Student: How does a small protein grip a site that mixes strand backbone needing hydrogen bonds, greasy side chains needing cover, and scattered charges? The target is a Roseburia transcription regulator with an AsnC/Lrp ligand binding domain, possibly just one domain of the protein.

Target sequence: MRLDRTAIIRYIKKCKNVIECNCVTGDYSMLLEVLFENTMELDRFIGELQYFGRTKTLIVLSTSVEHRGVEL

The starting minibinder, 87 residues long: GSEREELVALLREHMPPGSLSADEIRAFLDAVARDPDFPGSISLLIGISDDPDLPSDRDNPAWQRLLRLMREIALEAVMAAAARARQ

Modelled complex:
Amino acid sequence: MRLDRTAIIRYIKKCKNVIECNCVTGDYSMLLEVLFENTMELDRFIGELQYFGRTKTLIVLSTSVEHRGVEL
Amino acid sequence: GSEREELVALLREHMPPGSLSADEIRAFLDAVARDPDFPGSISLLIGISDDPDLPSDRDNPAWQRLLRLMREIALEAVMAAAARARQ
């Protein structure tokens, strides 16, 4: 069974809480970075994502290096 | 309260050894609770898969307990903020 990538991307583009969505290697082939203002909406959002597939959620407790540009 | 300390313990159990101390986790939870409208909201990484054999958040009791506790702490912060605004 394959992830309906077109449908999930269409849904995610409407979600203002999604900062980034990448296709990645590994068991979980799409990886989202998401920001919530509070936890009350988090469970509902994950439940909606689970319509598209199985989810594994990791909470970011700290960021040692902030997002930044890299000069090559 | 005791729910907050349960959440601290739960987060520590699911972290690599030597990552964050209990006090650092409390500081994170305080930041989450201080102002729900603040940009210091919860940041998450969410993996999605169509493999039906992989574990899912829905079927993970530890994740469900973590969510419940975080929701209760966030609600307490909203109620406290509302009370301060009435003064």
């Amino acid at each position: 069974m394959r992830l309906d990538r077109t449908a999930i991307i269409r849904y995610i583009k409407k979600c203002k809480n999604v900062i980034e969505c990448n296709c990645v290697t590994g068991d979980y082939s799409m990886l989202l970075e998401v920001l919530f203002e509070n936890t009350m909406e988090l469970d509902r959002f994950i439940g909606e994502l689970q319509y598209f597939g199985r989810t594994k959620t990791l909470i970011v407790l700290s960021t040692s290096v902030e997002h930044r540009g890299v000069e090559l | 309260g005791s729910e907050r300390e349960e959440l601290v313990a739960l987060l520590r159990e699911h972290m690599p050894p030597g990552s964050l101390s209990a006090d650092e986790i409390r500081a994170f939870l305080d930041a989450v609770a201080r102002d729900p409208d603040f940009p210091g909201s919860i940041s998450l990484l969410i993996g999605i898969s169509d493999d039906p054999d992989l574990p899912s958040d829905r079927d993970n009791p530890a994740w469900q307990r973590l969510l419940r506790l975080m929701r209760e702490i966030a609600l307490e912060a909203v109620m406290a903020a509302a009370a301060r605004a009435r003064q």

Tutor: It begins by pairing a strand with the target's strands, while loops and helices cover the surroundings. Every structure and outcome here is a computed prediction, with no lab measurement behind it. We compare each mutant with the working design, the best so far.

Student: Take binder substitutions D51A/D57S. In a loop, D51 grazes target R54, while D57 hydrogen-bonds to target T55 and T57. Would this mutant bind more weakly than the start, or more strongly?

Tutor: More weakly, the prediction says. The mutant has no reliable modelled placement, so its contacts are unknown. Losing the aspartate's hydrogen bonds is a plausible cause, though D51A may contribute.

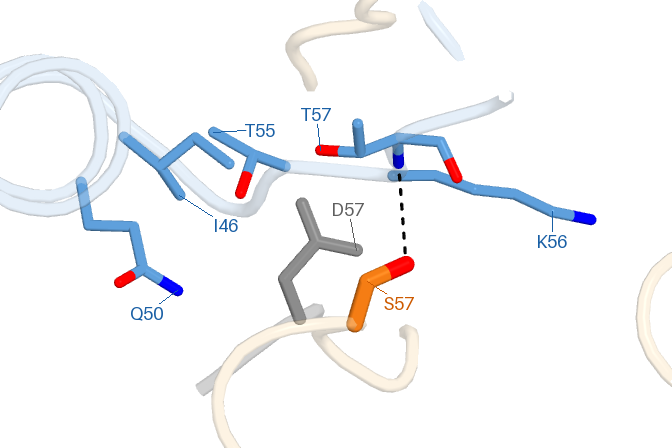
D57S near target T55, K56 and T57, with the old side chain gray, the new one orange and target residues blue. Throughout, dashed lines are the polar contacts of just the one model drawn; the text counts only contacts that most of the models share.

Student: In P36H/P52E, both in loops, P36 has no stable contact and P52 brushes target R54. Is that a stronger or weaker candidate?

Tutor: Neither; it is predicted to be equivalent, so we keep the start. H36 makes no lasting contact and E52 only skims target M1 and R54, suggesting both positions are peripheral.

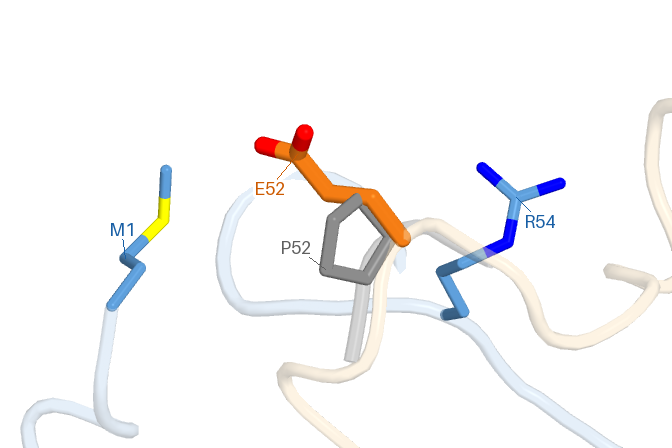
P52E beside target M1 and R54.

Student: What happens to binding with S43R/R71E/A83F? Strand residue S43 pairs with target V60. In the helices, R71 grazes target T39 and A83 has no steady partner.

Tutor: It is predicted to improve, and this becomes the working design. R43 keeps the pairing, forms a salt bridge with target E33, and reaches target I19, L35 and T63. E71 hydrogen-bonds to target T39, while F83 has no stable contact here. The new polar interactions may help, but no substitution can be credited alone.

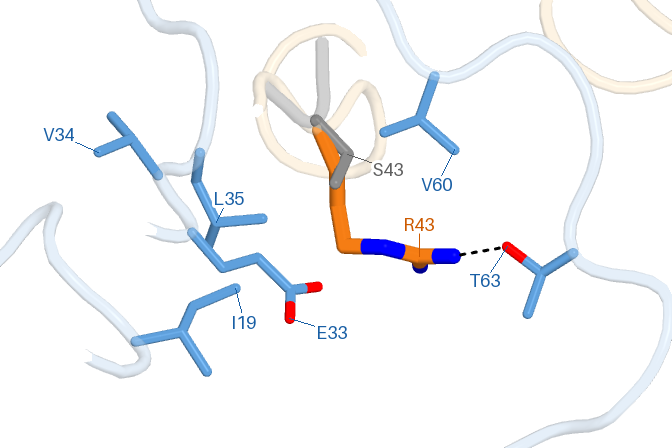
S43R among target I19, E33, L35, V60 and T63.

Student: L44F/L45R changes the strand. L44 lies against target F36, L42, T57 and I59, and L45 against target E33 and V60. Weaker binding, or stronger?

Tutor: Stronger, by prediction, and both are carried forward. F44 sits against target L42, T57 and I59, while R45 adds a salt bridge to target E33 and touches target L31. The ring may fill the mostly hydrophobic patch better, and arginine may suit an acidic neighbour better than leucine does.

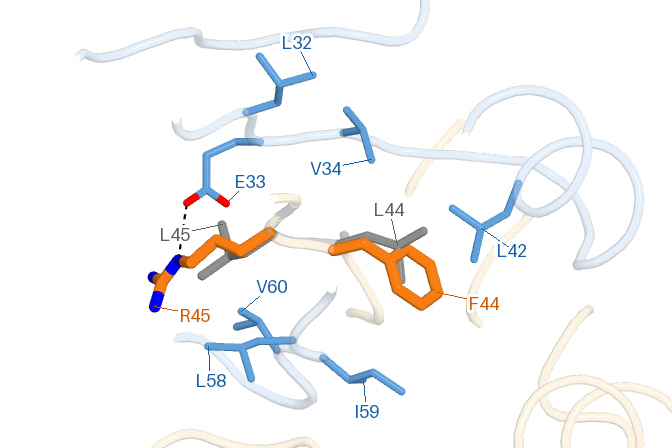
L44F/L45R with target E33, L42, I59 and V60.

Student: Is R43P/S56D a stronger or weaker candidate? R43 bridges to target E33, and loop residue S56 hydrogen-bonds to target Q50 and the T55 backbone.

Tutor: Weaker, it seems from the model. D56 retains those hydrogen bonds. P43 still pairs with target V60 but loses the salt bridge and a hydrogen bond to target T63. Proline generally fits strands poorly, which makes it the likelier culprit.

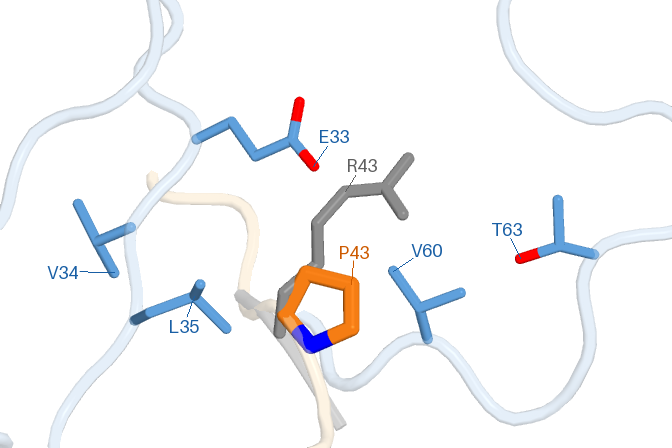
R43P near target E33, L35, V60 and T63.

Student: What if we go with S56K/R58T? Both loop residues contact target Q50, and R58 also forms a salt bridge with target D43.

Tutor: Predicted binding gets much weaker. T58 hydrogen-bonds to target Q50 but gives up the bridge, and K56 puts positive charge beside target R54. Repulsion and the lost arginine could both matter.

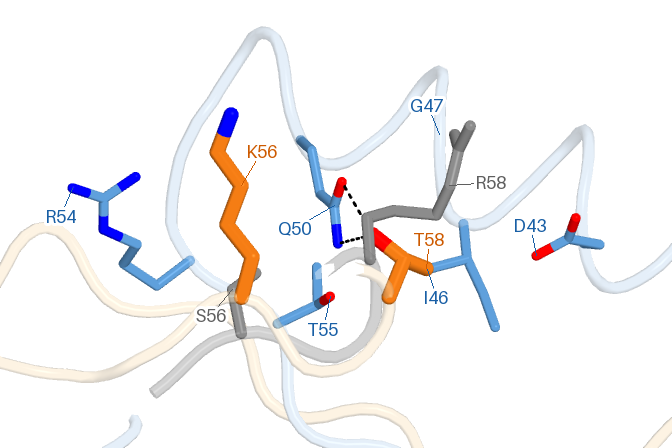
S56K/R58T with target D43, Q50 and R54.

Student: Consider I46V/M79K. The binder's strand residue I46 nestles among target V34, F45, L49, T55 and T57; helical M79 covers target F36, N38 and T39. Would it bind more weakly or more strongly?

Tutor: Far more weakly, the model suggests. V46 keeps its backbone pairing but no longer reaches target V34, F45 or L49, and K79 has no steady partner. Hydrophobic cover shrinks in two places, which probably explains the drop.

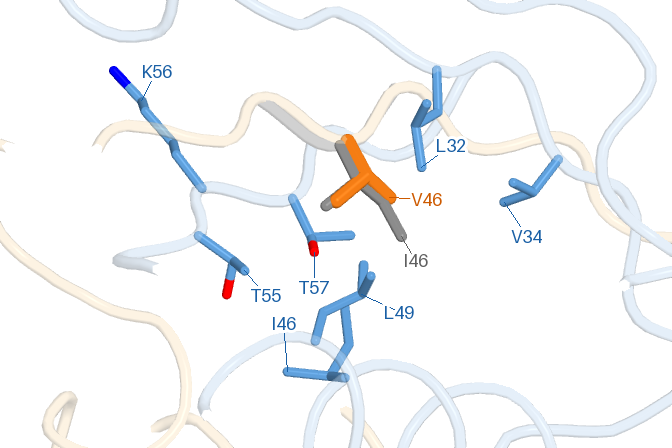
Binder I46V among target L32, V34, L49 and T57.

Student: And D51Y/P55W/S56Q, all in one loop? D51 skims target R54, P55's backbone bonds to target Y28, and S56 bonds to target Q50. A stronger or weaker candidate?

Tutor: Much weaker, as computed. Y51 stays marginal, W55 loses the bond to target Y28, and Q56 touches target Q50 without hydrogen bonding to it. Removing proline while adding bulk may reshape the loop.

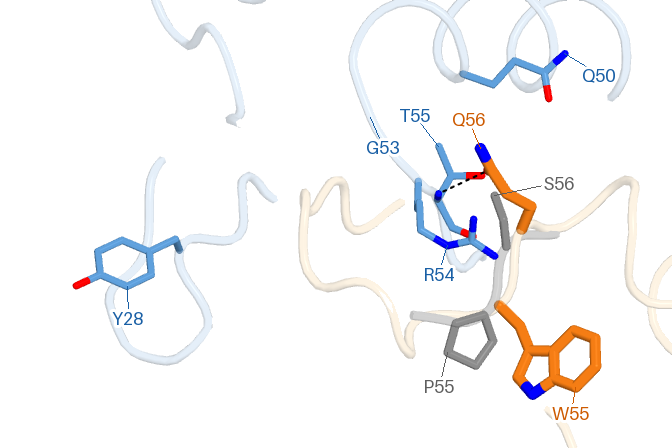
P55W/S56Q near target Y28, Q50, R54 and T55.

Student: What happens with S56D/R86H? S56 sits against target R54 while bonding to target Q50 and T55, and R86, in the last helix, touches target I19 and L35.

Tutor: Modelled binding improves, giving a new working design. Both residues keep their partners. Aspartate's negative charge may complement target R54, although no salt bridge appears between them and H86 could contribute. This also points toward proline as the trouble in R43P/S56D.

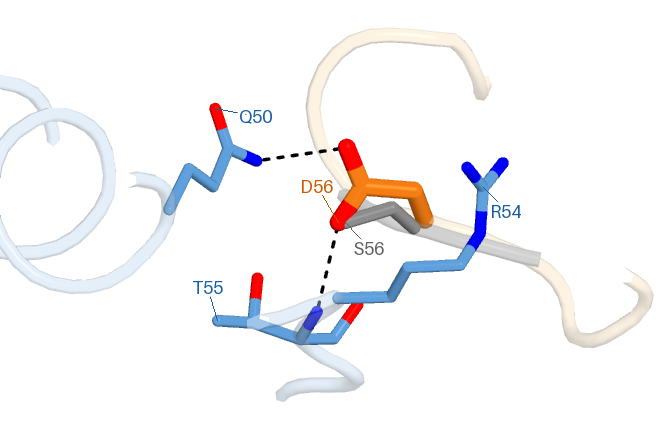
S56D beside target Q50, R54 and T55.

Student: R43E/L54P reverses the charge that bridges to target E33, and replaces a loop leucine lying on target D27 and Y28. Weaker or stronger?

Tutor: Probably neither; predicted binding is roughly equal, and the working design stays. E43 sits near the like-charged target E33, and binder R45 loses its bridge too. Both substituted positions keep their backbone hydrogen bonds, so these salt bridges appear dispensable.

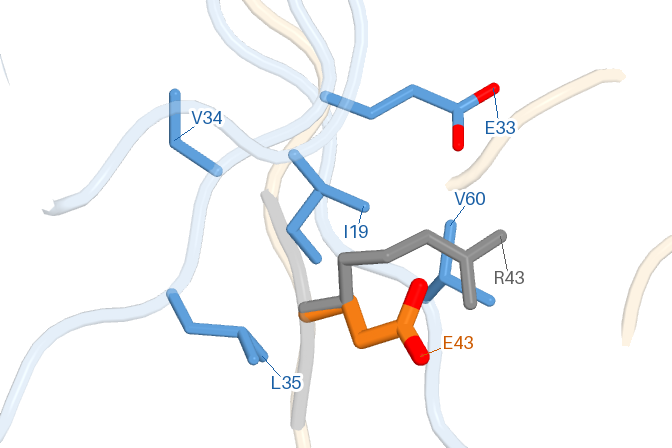
R43E near target E33, L35 and V60.

Student: Is G40L/R45V/I48V a stronger or weaker candidate? Along the strand, G40 brushes target S62 and T63, R45 bridges to target E33, and I48 tucks against target I8, L32, L49 and G53.

Tutor: Far weaker, by prediction. L40 meets target E37, V45 loses the bridge, and V48 retains its backbone pairing but no longer reaches target I8, L32 or L49. Since losing the bridge is tolerated elsewhere, I suspect the underfilled hydrophobic pocket, though nothing isolates it.

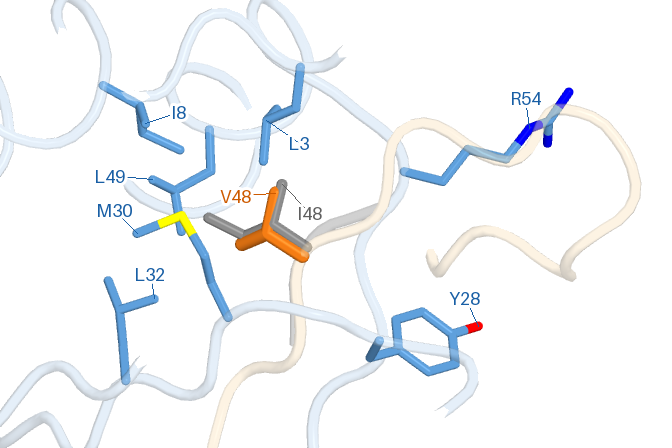
I48V among target I8, M30, L32 and L49.

Student: What does D51T/R58S do to binding? In the loop, D51 grazes target R54, and R58 now hydrogen-bonds to target Q50.

Tutor: It is expected to get much weaker. T51 remains at the fringe, and S58 hardly reaches target Q50. Serine may be too short to stand in for arginine.

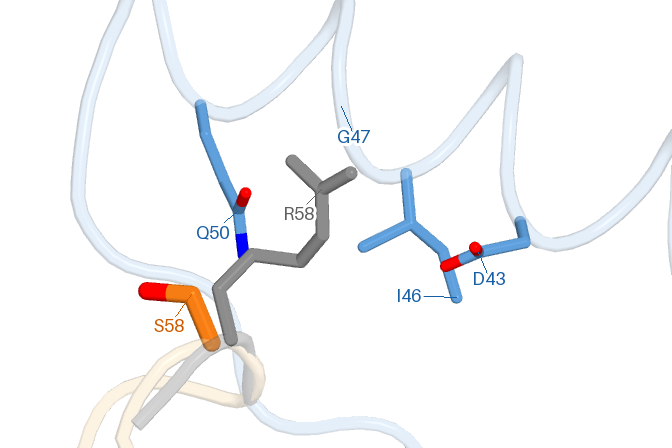
R58S with target D43, I46, G47 and Q50.

Student: In P39M/R43G, loop residue P39 touches target S64, and R43's side chain meets target E33, L35 and V60. Would binding be weaker or stronger?

Tutor: Roughly equal in the prediction, so it is not adopted. M39 makes a backbone hydrogen bond to target S64, and G43 keeps only its pairing with target V60. Position 43 apparently depends more on its backbone than its side chain.

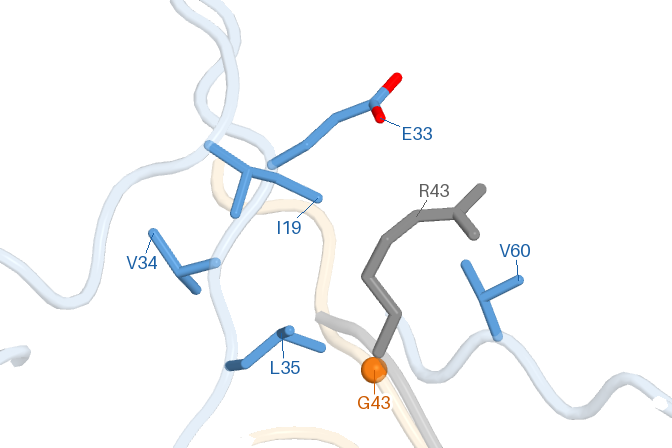
R43G beside target E33, L35 and V60.

Student: How about G47F/D56Y/A80P? Strand residue G47 pairs with target K56, D56 bonds to target Q50 and T55, and helical A80 touches target E37. A stronger or weaker candidate?

Tutor: Much weaker, the model indicates. F47 gains contacts with target Y28, L31 and L58, but Y56 trades its hydrogen bonds for one to target R54, and P80 loses its contact. Proline may disturb the helix, or the rings may crowd the interface.

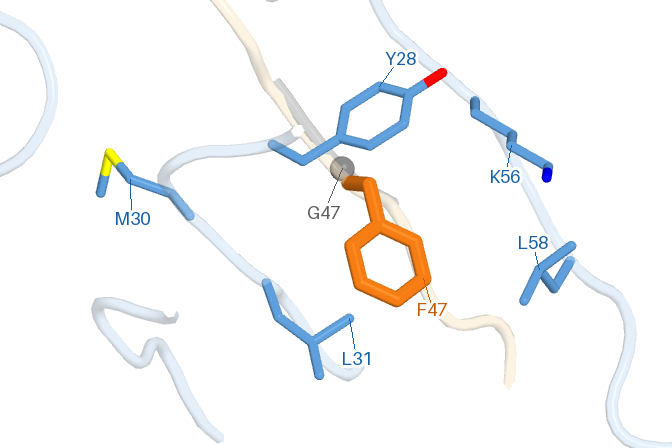
G47F among target Y28, L31, K56 and L58.

Student: What happens with H14E/F44M? H14, in the first helix, makes a backbone hydrogen bond with target I59, and F44 rests against target F36, L42, T57 and I59.

Tutor: Computed binding gets far weaker. E14 loses that bond and merely brushes target K56, while M44 keeps those neighbours except target F36. Binder L11 and P16 also lose contacts, so the first helix may shift; the missing ring could matter too.

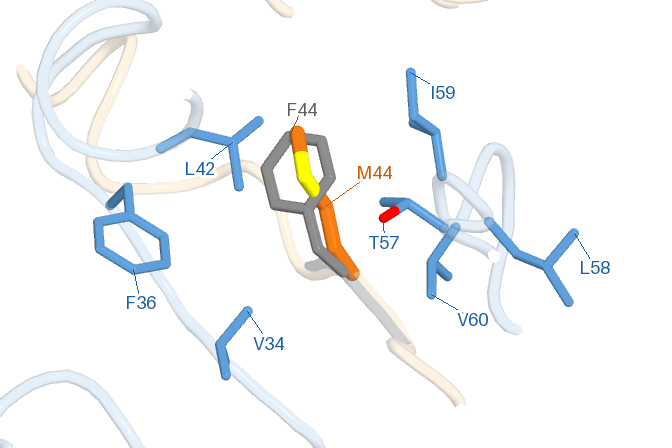
F44M with target F36, L42, T57 and I59.

Student: H14S/Q64Y also replaces the histidine bonded to target I59, along with a helical glutamine grazing target D43. Weaker or stronger?

Tutor: Much weaker, as predicted. Y64 leans on target D43, but S14 has no lasting contact, and binder L11 and P16 again let go. Histidine may help position this region, although neither mutant changes it alone.

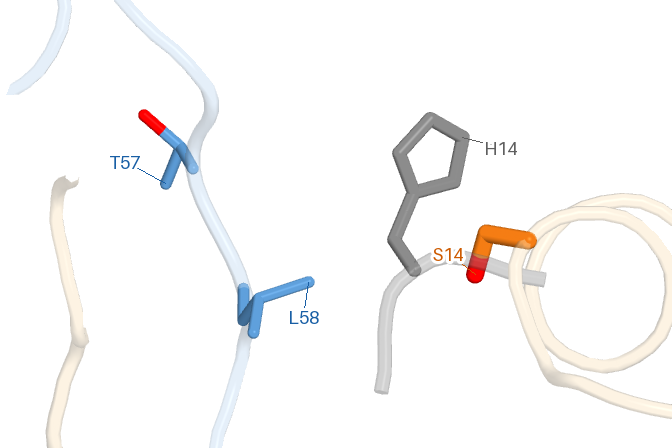
H14S near target T57 and L58.

Student: Is I46L/S49D/L54W a stronger or weaker candidate? Binder I46 fills its hydrophobic pocket, while strand residue S49 and loop residue L54 both contact target D27, Y28 and R54.

Tutor: Far weaker, it seems from the prediction. L46 loses target V34, F36, L49 and T55. D49 bonds to target S29 instead of D27, and W54 reaches target K56 but drops its backbone bond to target R54. Leucine matches isoleucine in size, so the pocket may be sensitive to branching.

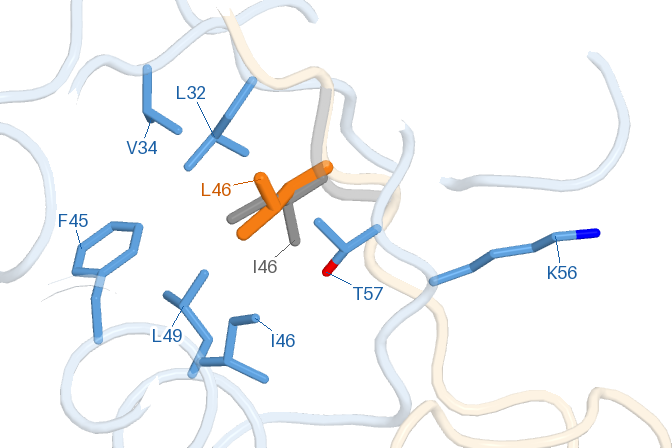
Binder I46L among target V34, F45, L49 and T57.

Student: And if we go with F38Y/I42L/A80G? Loop residue F38 touches target T63, strand residue I42 touches target L61, and helical A80 meets target E37.

Tutor: Predicted binding weakens greatly. Y38 has no steady partner, L42 leaves target L61, and G80 only skims target F36 and E37. Several small losses of fit may add up.

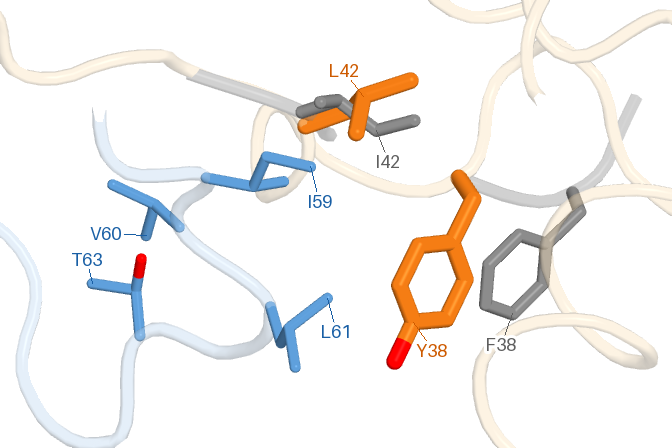
F38Y/I42L near target I59, V60, L61 and T63.

Student: Which design comes out best overall?

Tutor: The one carrying S43R/L44F/L45R/S56D/R71E/A83F/R86H. It is predicted to bind far better than the start, with a confidently modelled interface in which F83 now touches target N17, L35, F36 and E37.

Its sequence: GSEREELVALLREHMPPGSLSADEIRAFLDAVARDPDFPGSIRFRIGISDDPDLPDDRDNPAWQRLLRLMEEIALEAVMAAAFRAHQ

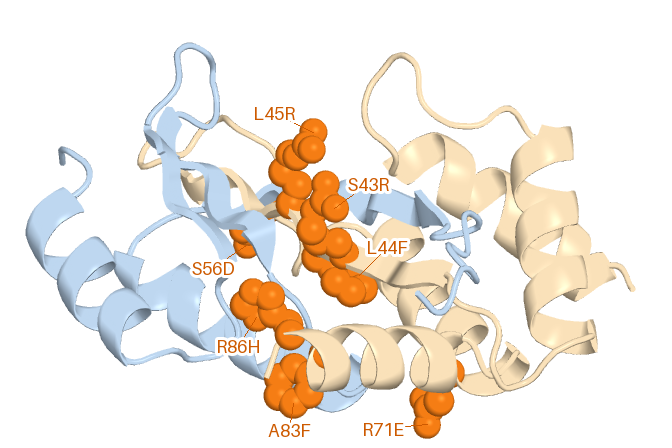
The final complex, with the target pale blue, the binder pale orange and side chains that differ from the start as orange spheres.

Student: So what does this target want from a binder?

Tutor: The predictions favor a strand paired through its backbone along binder positions 41 to 49, with isoleucines at 42, 46 and 48 and phenylalanine at 44 covering hydrophobic surfaces. Arginines at 43 and 45 suit target E33, but their salt bridges look optional. In the following loop, they favor aspartates at 56 and 57 and arginine at 58, facing target Q50, R54, T55 and T57. Binder H14 and M79 appear to support the flanks.

Because the substitutions come in groups, these preferences are inferences. The predictions argue against proline in the strand or last helix, shortening or rebranching the isoleucines, replacing H14, shortening R58, and putting bulk or positive charge at binder position 56.